User: The target is the outer membrane lipoprotein Blc from Bordetella: MPRHFVCTLLAALGLAGLAHAAPPPKAVAIDPQRYAGKWYEIARLPTPLQRRCVGDVTVEYTVAPQSALHIDNRCRTKHGDVAAMSGLAVPREQAAGAQYRAEFLQPTPDYWIIGLDSEYRWAVVGSPDRKTLWILSRTPQLPASLLEQARQAARAQGYRLDELRYTPQR

The starting design is a 79-residue minibinder: MSGYFLMAFLFHGKGAPPEIRAAQREAIAALIELANSDDPETRALAESFLRRLLAGLKAIGDPDDREDIERIEEYLRRR

Structure prediction before any mutation:
Amino acid sequence: MPRHFVCTLLAALGLAGLAHAAPPPKAVAIDPQRYAGKWYEIARLPTPLQRRCVGDVTVEYTVAPQSALHIDNRCRTKHGDVAAMSGLAVPREQAAGAQYRAEFLQPTPDYWIIGLDSEYRWAVVGSPDRKTLWILSRTPQLPASLLEQARQAARAQGYRLDELRYTPQR
Amino acid sequence: MSGYFLMAFLFHGKGAPPEIRAAQREAIAALIELANSDDPETRALAESFLRRLLAGLKAIGDPDDREDIERIEEYLRRR
């Protein structure tokens, strides 16, 4: 068997390694005071965390010490109740020492703000592995031109939107 | 700014399944431990989150949250 056949195989493995090393999306800078307040979820990629949610999904951010953000998620369930989830988003630089203890609460992937409107009318939050994504709006409906801007921001960061679900808002 | 990570994320709606309640109980214990950290910034963040969690659990009003509410309240009284 010719030795050049083995070289072809090694080259194929090298290309596979490069494909797995794709760079992560880029987090954008925010002003926490401007970002705080209520946001409506306009769309999301499916996630088990929201399996109970049928609509009216909101997230409220409140500034916490050290520029962290309290997160209060709410949604309507099929039974008419409001389900609520509470979280704390800590900037990665401050979190290095605290991450050890957060593992006890079940790991949550890092969530990055990967797109933001210059007037804070919409935001795109996504995981670094690109498997989760949210489009958030200050209003319960986002005008079509602004929604397209948010979608383009997500695509520019490498997120696939084929399975994007639009969230019912009243 | 690089990114945020979620330090704690608790489900506190009515009728939560037993595994979620067990996770909630353990999360509260871990947050109380963080609130006793030697690092003042860690203490401040943990206490801030405990106060908001307490308010959320009370607002939901699920009787099954009583032990968790009492645990947080006892900790905060001693501060």

What is the site like?

Advisor: It is mostly β-sheet. The target's strand from Asp81 to Pro91 includes the hydrophobic Met85, Leu88 and Val90. Nearby are its polar Gln66, His70, Asp72 and Arg74, and Phe104 in a helix. All structures and outcomes discussed here are model predictions, untested by experiment.

User: What does G3W/L45V/F49K do?

Advisor: The binder's Gly3 is in a loop, and Leu45 and Phe49 are in helix 2. Their contacts are unknown, because the starting design cannot be placed reliably on the target. The variant ranks worse and is not reliably placed either, so contacts offer no explanation. The start remains the template, the design on which each step builds.

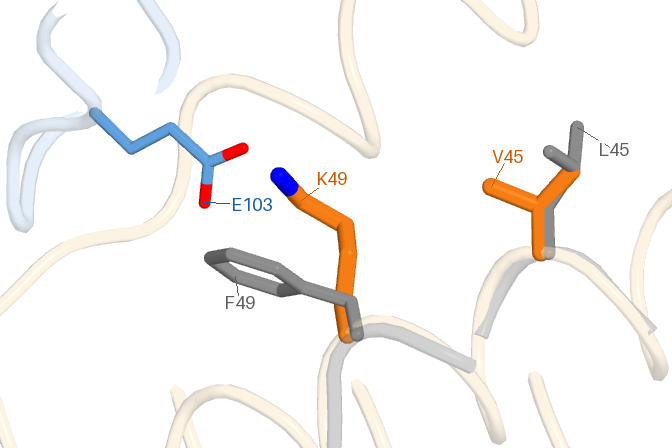
F49K and L45V near target Glu103, with the old binder overlaid on the new pose, old side chains gray, new ones orange and target residues blue. Here and below, any dashes link polar atoms that lie close in one sampled model; some don't hold up in repeat predictions, and the text doesn't count them.

User: And F5V?

Advisor: This trades a ring in the binder's strand 1 for a small branched side chain. Predicted affinity is about the same, with no settled pose before or after, and the template stays.

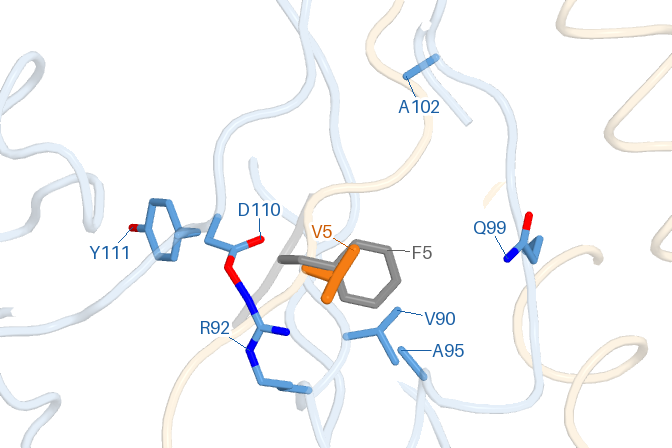
F5V with target Val90, Arg92, Ala95 and Tyr111.

User: What about E26K?

Advisor: It reverses a charge in the binder's helix 1. The variant scores about level with the template and its placement is still uncertain, so Glu26 is kept.

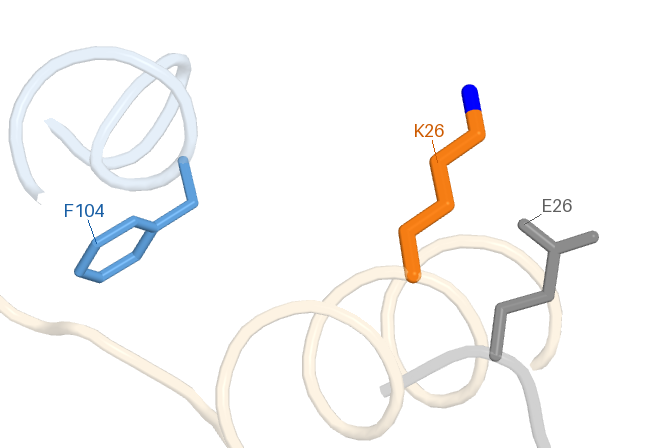
E26K with target Phe104.

User: What happens with L45D?

Advisor: A leucine in the binder's helix 2 becomes an acid, and the design ranks worse. Aspartate is a poor helix former, which may contribute, but there is no trustworthy pose to interpret. Leu45 stays.

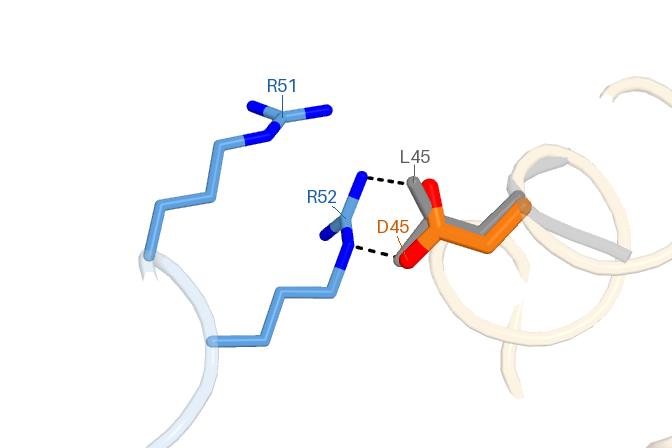
L45D with target Arg51 and Arg52, the old binder overlaid on the new pose.

User: How does E33K/E41N/A59E fare?

Advisor: The binder's Glu33 is in helix 1, and Glu41 and Ala59 are in helix 2, none with known contacts. This variant is expected to be a far stronger binder and becomes the template, now with a defined pose. Its Glu59 forms a salt bridge with target Arg74, its Asn41 rests against and hydrogen-bonds to target Gln66, and its Lys33 finds no lasting partner. The polar pairings may anchor helix 2 at both ends, though no single mutation can take the credit.

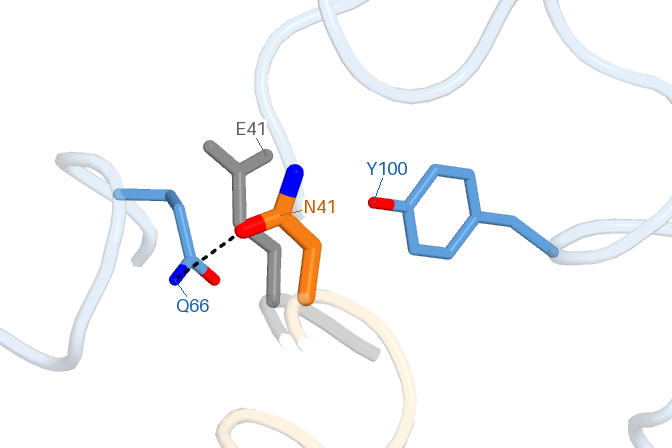
E41N with target Gln66 and Tyr100.

User: What does F49L do to that template?

Advisor: The binder's Phe49, in helix 2, lies against target His70, Ser86, Gly87 and Leu88. With leucine, predicted affinity is lower. It reaches only His70 and Gly87, and the binder's Leu6 and Phe11 lose contacts too. A broad ring probably covers the flat patch around the target's glycine better, and Phe49 is retained.

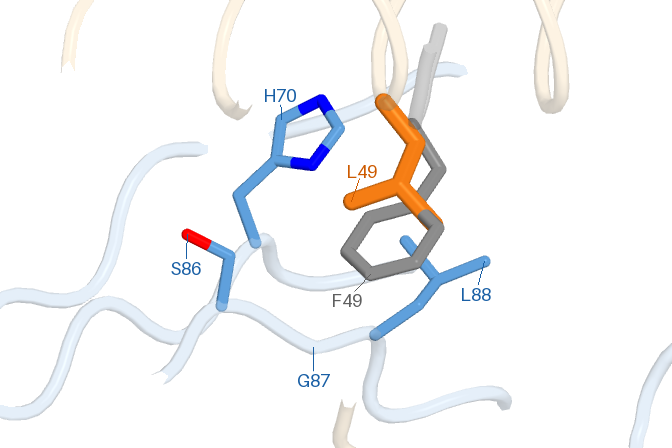
F49L with target His70, Ser86, Gly87 and Leu88.

User: And its neighbour, with S48H?

Advisor: The binder's Ser48 touches target Pro65 and hydrogen-bonds to His70. The variant ranks about the same, leaving the template unchanged. Histidine meets target Ala64 and Pro65 but gives up that hydrogen bond, and the salt bridge from binder Arg52 to target Asp72 also goes. Added packing may offset the polar losses.

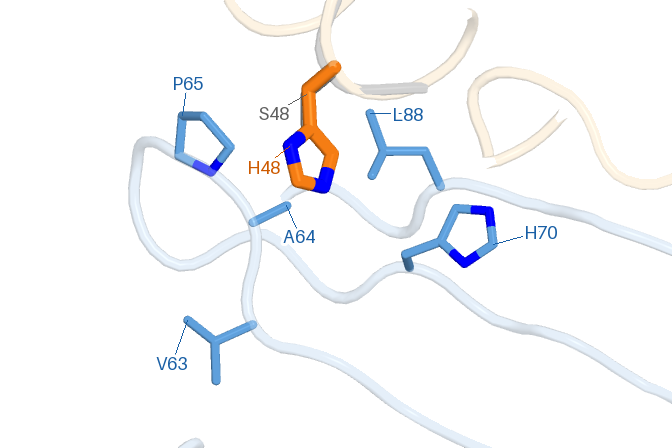
S48H with target Ala64, Pro65 and His70.

User: What about L10K?

Advisor: The binder's Leu10, in strand 1, pairs through its backbone with that of target Ser86. The mutant scores far below the template and is dropped. Lysine only grazes the target, the pose moves, and binder Phe9 takes over the bond to Ser86. This suggests that a charge here pushes the paired strands out of register: a side chain can matter even when the backbone makes the contact.

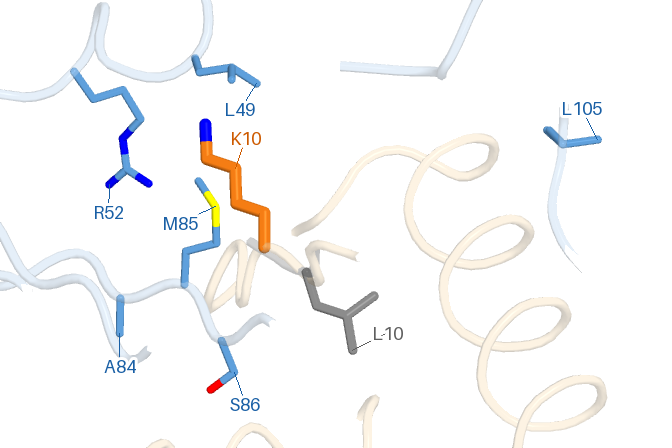
L10K with target Leu49, Arg52, Ala84, Met85 and Ser86.

User: What comes of F5L/M7I/G15Y?

Advisor: In strand 1, the binder's Phe5 contacts target Ala95 and Arg101, while its Met7 contacts target Val90, Tyr100 and Phe104. Its loop residue Gly15 brushes target Arg52. The combination ranks worse and is not kept. Both strand positions retain their backbone bonds, Ile7 adds target Leu88 and Leu105, and Tyr15 reaches target His79 and Asp81, but Leu5 loses the ring's packing. That loss might outweigh the gains, though this step cannot separate them.

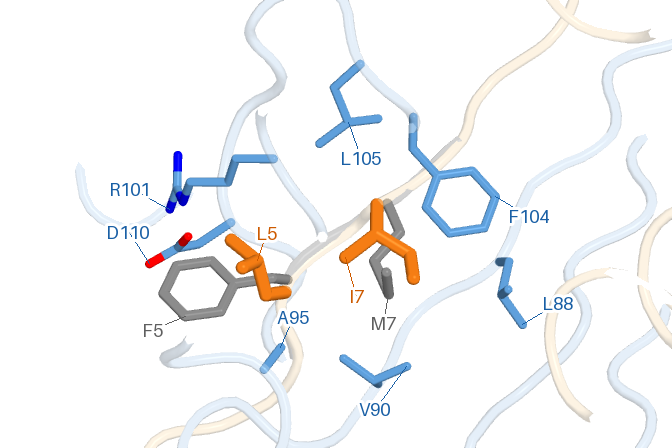
F5L and M7I with target Leu88, Val90, Ala95, Arg101 and Phe104.

User: And M7F?

Advisor: Besides that packing, the binder's Met7 shares a backbone hydrogen bond with target Leu88. Predicted affinity is higher with phenylalanine, and this becomes the template. Phe7 lies against target Leu88 without methionine's other contacts. A rigid ring may sit well on the sheet, but the contacts alone do not explain the gain.

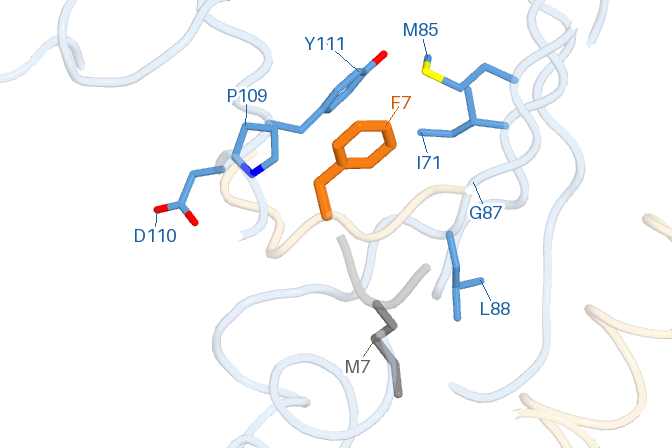
M7F with target Met85, Gly87, Leu88 and Pro109, the old binder overlaid on the new pose.

User: What does A27R do?

Advisor: Ala27, in the binder's helix 1, has no consistent contact with the target. The variant is expected to be a much weaker binder, so alanine stays. Arginine does hydrogen-bond to the backbone of target Phe104, but fitting a long, charged side chain there may cost more than the bond returns.

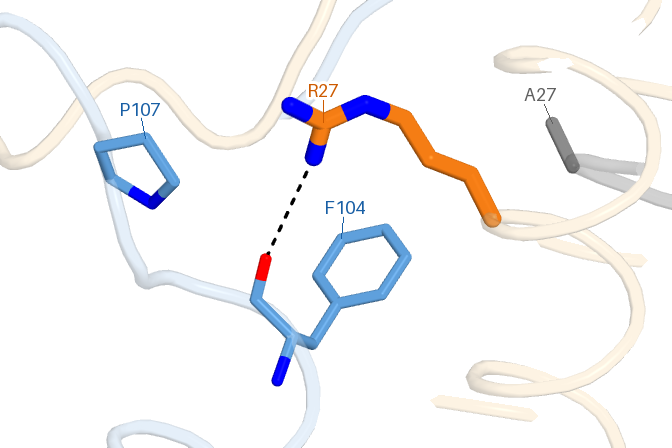
A27R with target Phe104 and Pro107.

User: How about A30N, a turn along the helix?

Advisor: The binder's Ala30 also lacks a steady partner. Predicted affinity is essentially unchanged, and the mutation is not adopted. Asparagine makes no lasting contact either, which probably explains the tolerance, although some packing shifts elsewhere.

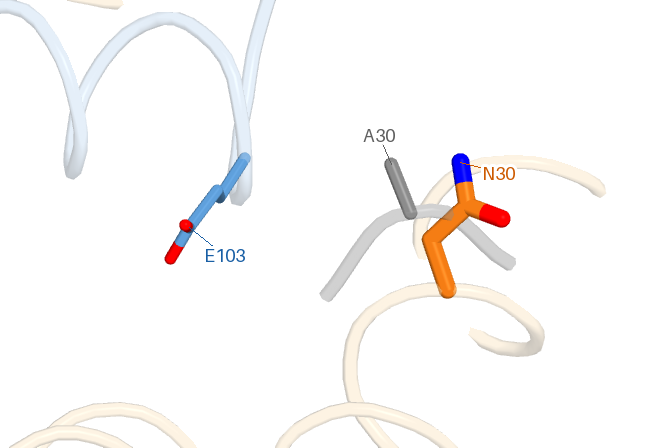
A30N with target Glu103.

User: What happens with L34A/N41D/L45V?

Advisor: The binder's Leu34, in helix 1, has no stable target contact. Its Asn41 touches target Gln66, and its Leu45 touches both Gln66 and Leu88. This step ranks far worse, and the template holds. Ala34 now meets target Phe104, Asp41 hydrogen-bonds to target Gln66, and Val45 adds target Pro65 and Tyr100, yet binder Lys14 loses its backbone bond to target Val82. Smaller side chains may let the helices settle differently and loosen the strand pairing, but the blame cannot be assigned to one mutation.

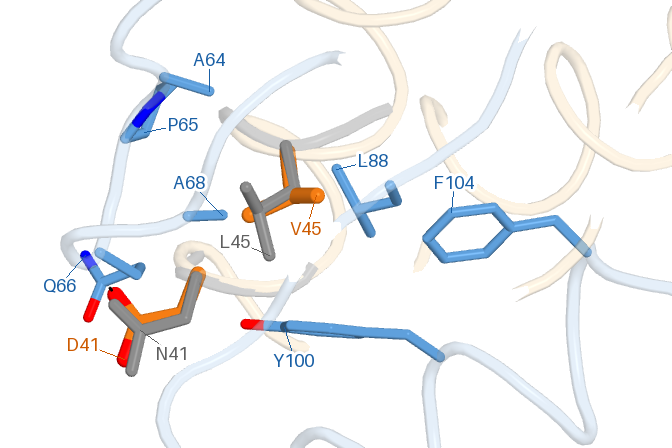
L45V and N41D with target Pro65, Gln66, Leu88 and Tyr100.

User: And F9M?

Advisor: Phe9, in the binder's strand 1, leans on target Met85. The mutant scores below the template and is set aside. Methionine keeps that contact and adds target Ser86, with further gains elsewhere, so lost contacts are not the explanation. The stiffer ring may support the strand better.

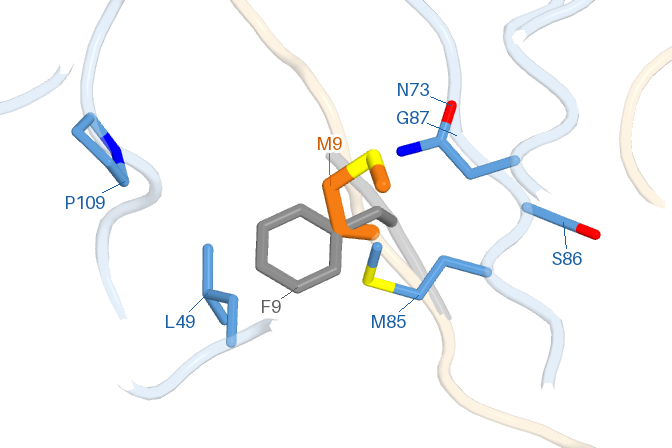
F9M with target Met85, Ser86 and Gly87.

User: What about L6P/L45T/L53M?

Advisor: The binder's Leu6, in strand 1, skims target Leu88, Ala89 and Asp110. In helix 2, its Leu45 contacts target Gln66 and Leu88, and its Leu53 just reaches target Ser86. Predicted affinity is far lower, and none of the mutations is kept. The variant has no reliable pose. Proline lacks an amide hydrogen and distorts strands, making it a plausible cause, though the helix mutations may contribute.

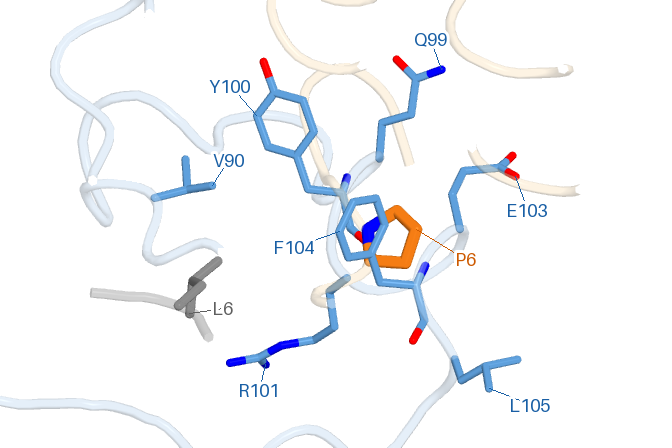
L6P with target Val90, Tyr100 and Phe104, the variant overlaid on the earlier pose.

User: How does F9I/F11W/K14L compare?

Advisor: The binder's Phe9 and Phe11, both in strand 1, touch target Met85, and Phe11 also meets target Leu49. Its loop residue Lys14 lies against target Asp81 and pairs with the backbone of Val82. The variant ranks worse, so all three stay. Ile9 and Leu14 make only glancing contact, and Trp11 moves onto target Ala84. Together they seem to loosen this end of the interface.

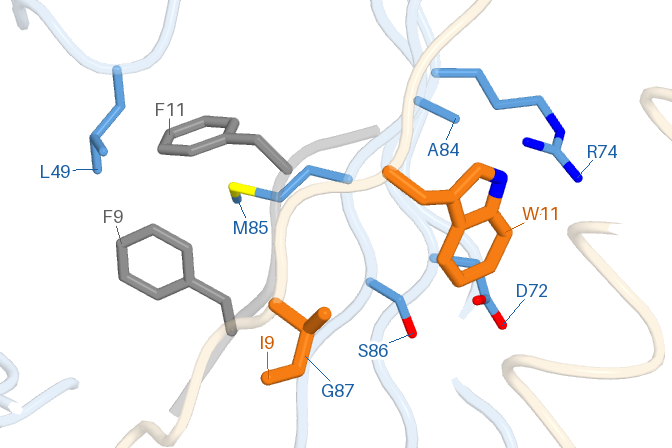
F11W and F9I with target Leu49, Ala84 and Met85.

User: What does L34F do?

Advisor: The binder's Leu34 has no regular partner on the target. With phenylalanine, the design scores far below the template and is discarded. The ring reaches target Glu103 and Phe104, while binder Lys14 again loses its bond to target Val82. The variant containing Ala34 shows a similar trade, so leucine may be the size that positions helix 1 without disturbing the strand.

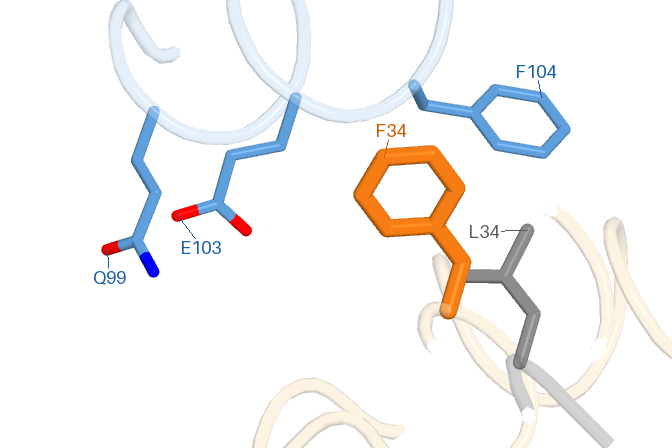
L34F with target Gln99, Glu103 and Phe104.

User: And G3V?

Advisor: The binder's loop residue Gly3 lightly touches target Ala27, Tyr111 and Trp112. The mutant is expected to be a weaker binder, so glycine stays. Valine fits against target Ala27, Ala29 and Arg92 and bonds to the Arg92 backbone. However, binder Ala8 and Lys14 lose their backbone bonds to target Leu88 and Val82, suggesting that the new grip pulls the strand out of line.

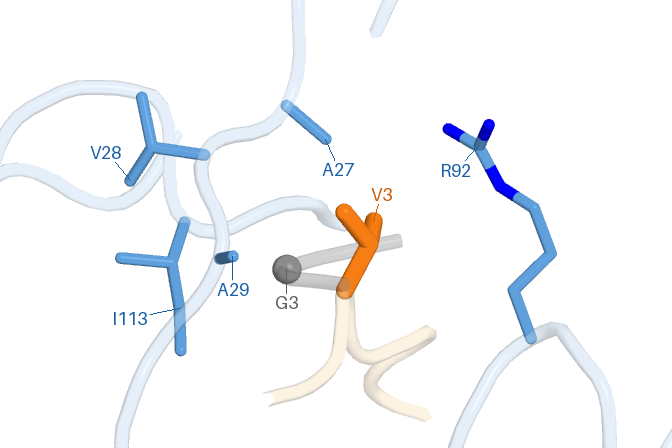
G3V with target Ala27, Ala29 and Arg92.

User: Which design is best overall?

Advisor: The one carrying M7F/E33K/E41N/A59E, which ranks far better than the start and has a confidently predicted interface: MSGYFLFAFLFHGKGAPPEIRAAQREAIAALIKLANSDDPNTRALAESFLRRLLAGLKEIGDPDDREDIERIEEYLRRR

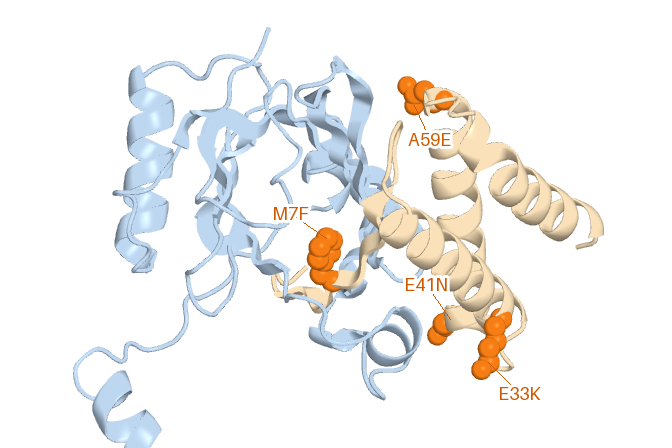
The final complex, with the target pale blue, the binder pale orange and the side chains changed by M7F/E33K/E41N/A59E as orange spheres.

User: What does this target want from a binder?

Advisor: The predictions favor a strand that extends the target's sheet, with binder Ala8, Leu10, His12 and Lys14 bonding to the backbones of target Leu88, Ser86, Ala84 and Val82, respectively. They favor phenylalanines along it: binder Phe7 on target Leu88 and Phe9 on Met85, and, less certainly, Phe5 on Val90 and Phe11 on Leu49 and Met85.

In helix 2, they favor the aromatic Phe49 over target Gly87 and the hydrophobic Leu45 on target Leu88. Polar partners surround these, with binder Asn41, Ser48, Arg52 and Glu59 meeting target Gln66, His70, Asp72 and Arg74, respectively. Helix 1 rests its Leu31 on target Phe104 and fares best with a small residue at 27 and leucine at 34.

The predictions argue against lysine at binder position 10, arginine at 27, a ring at 34 and probably proline in the strand. Variants that gain contacts at the expense of the backbone pairing along this strand are generally expected to bind more weakly.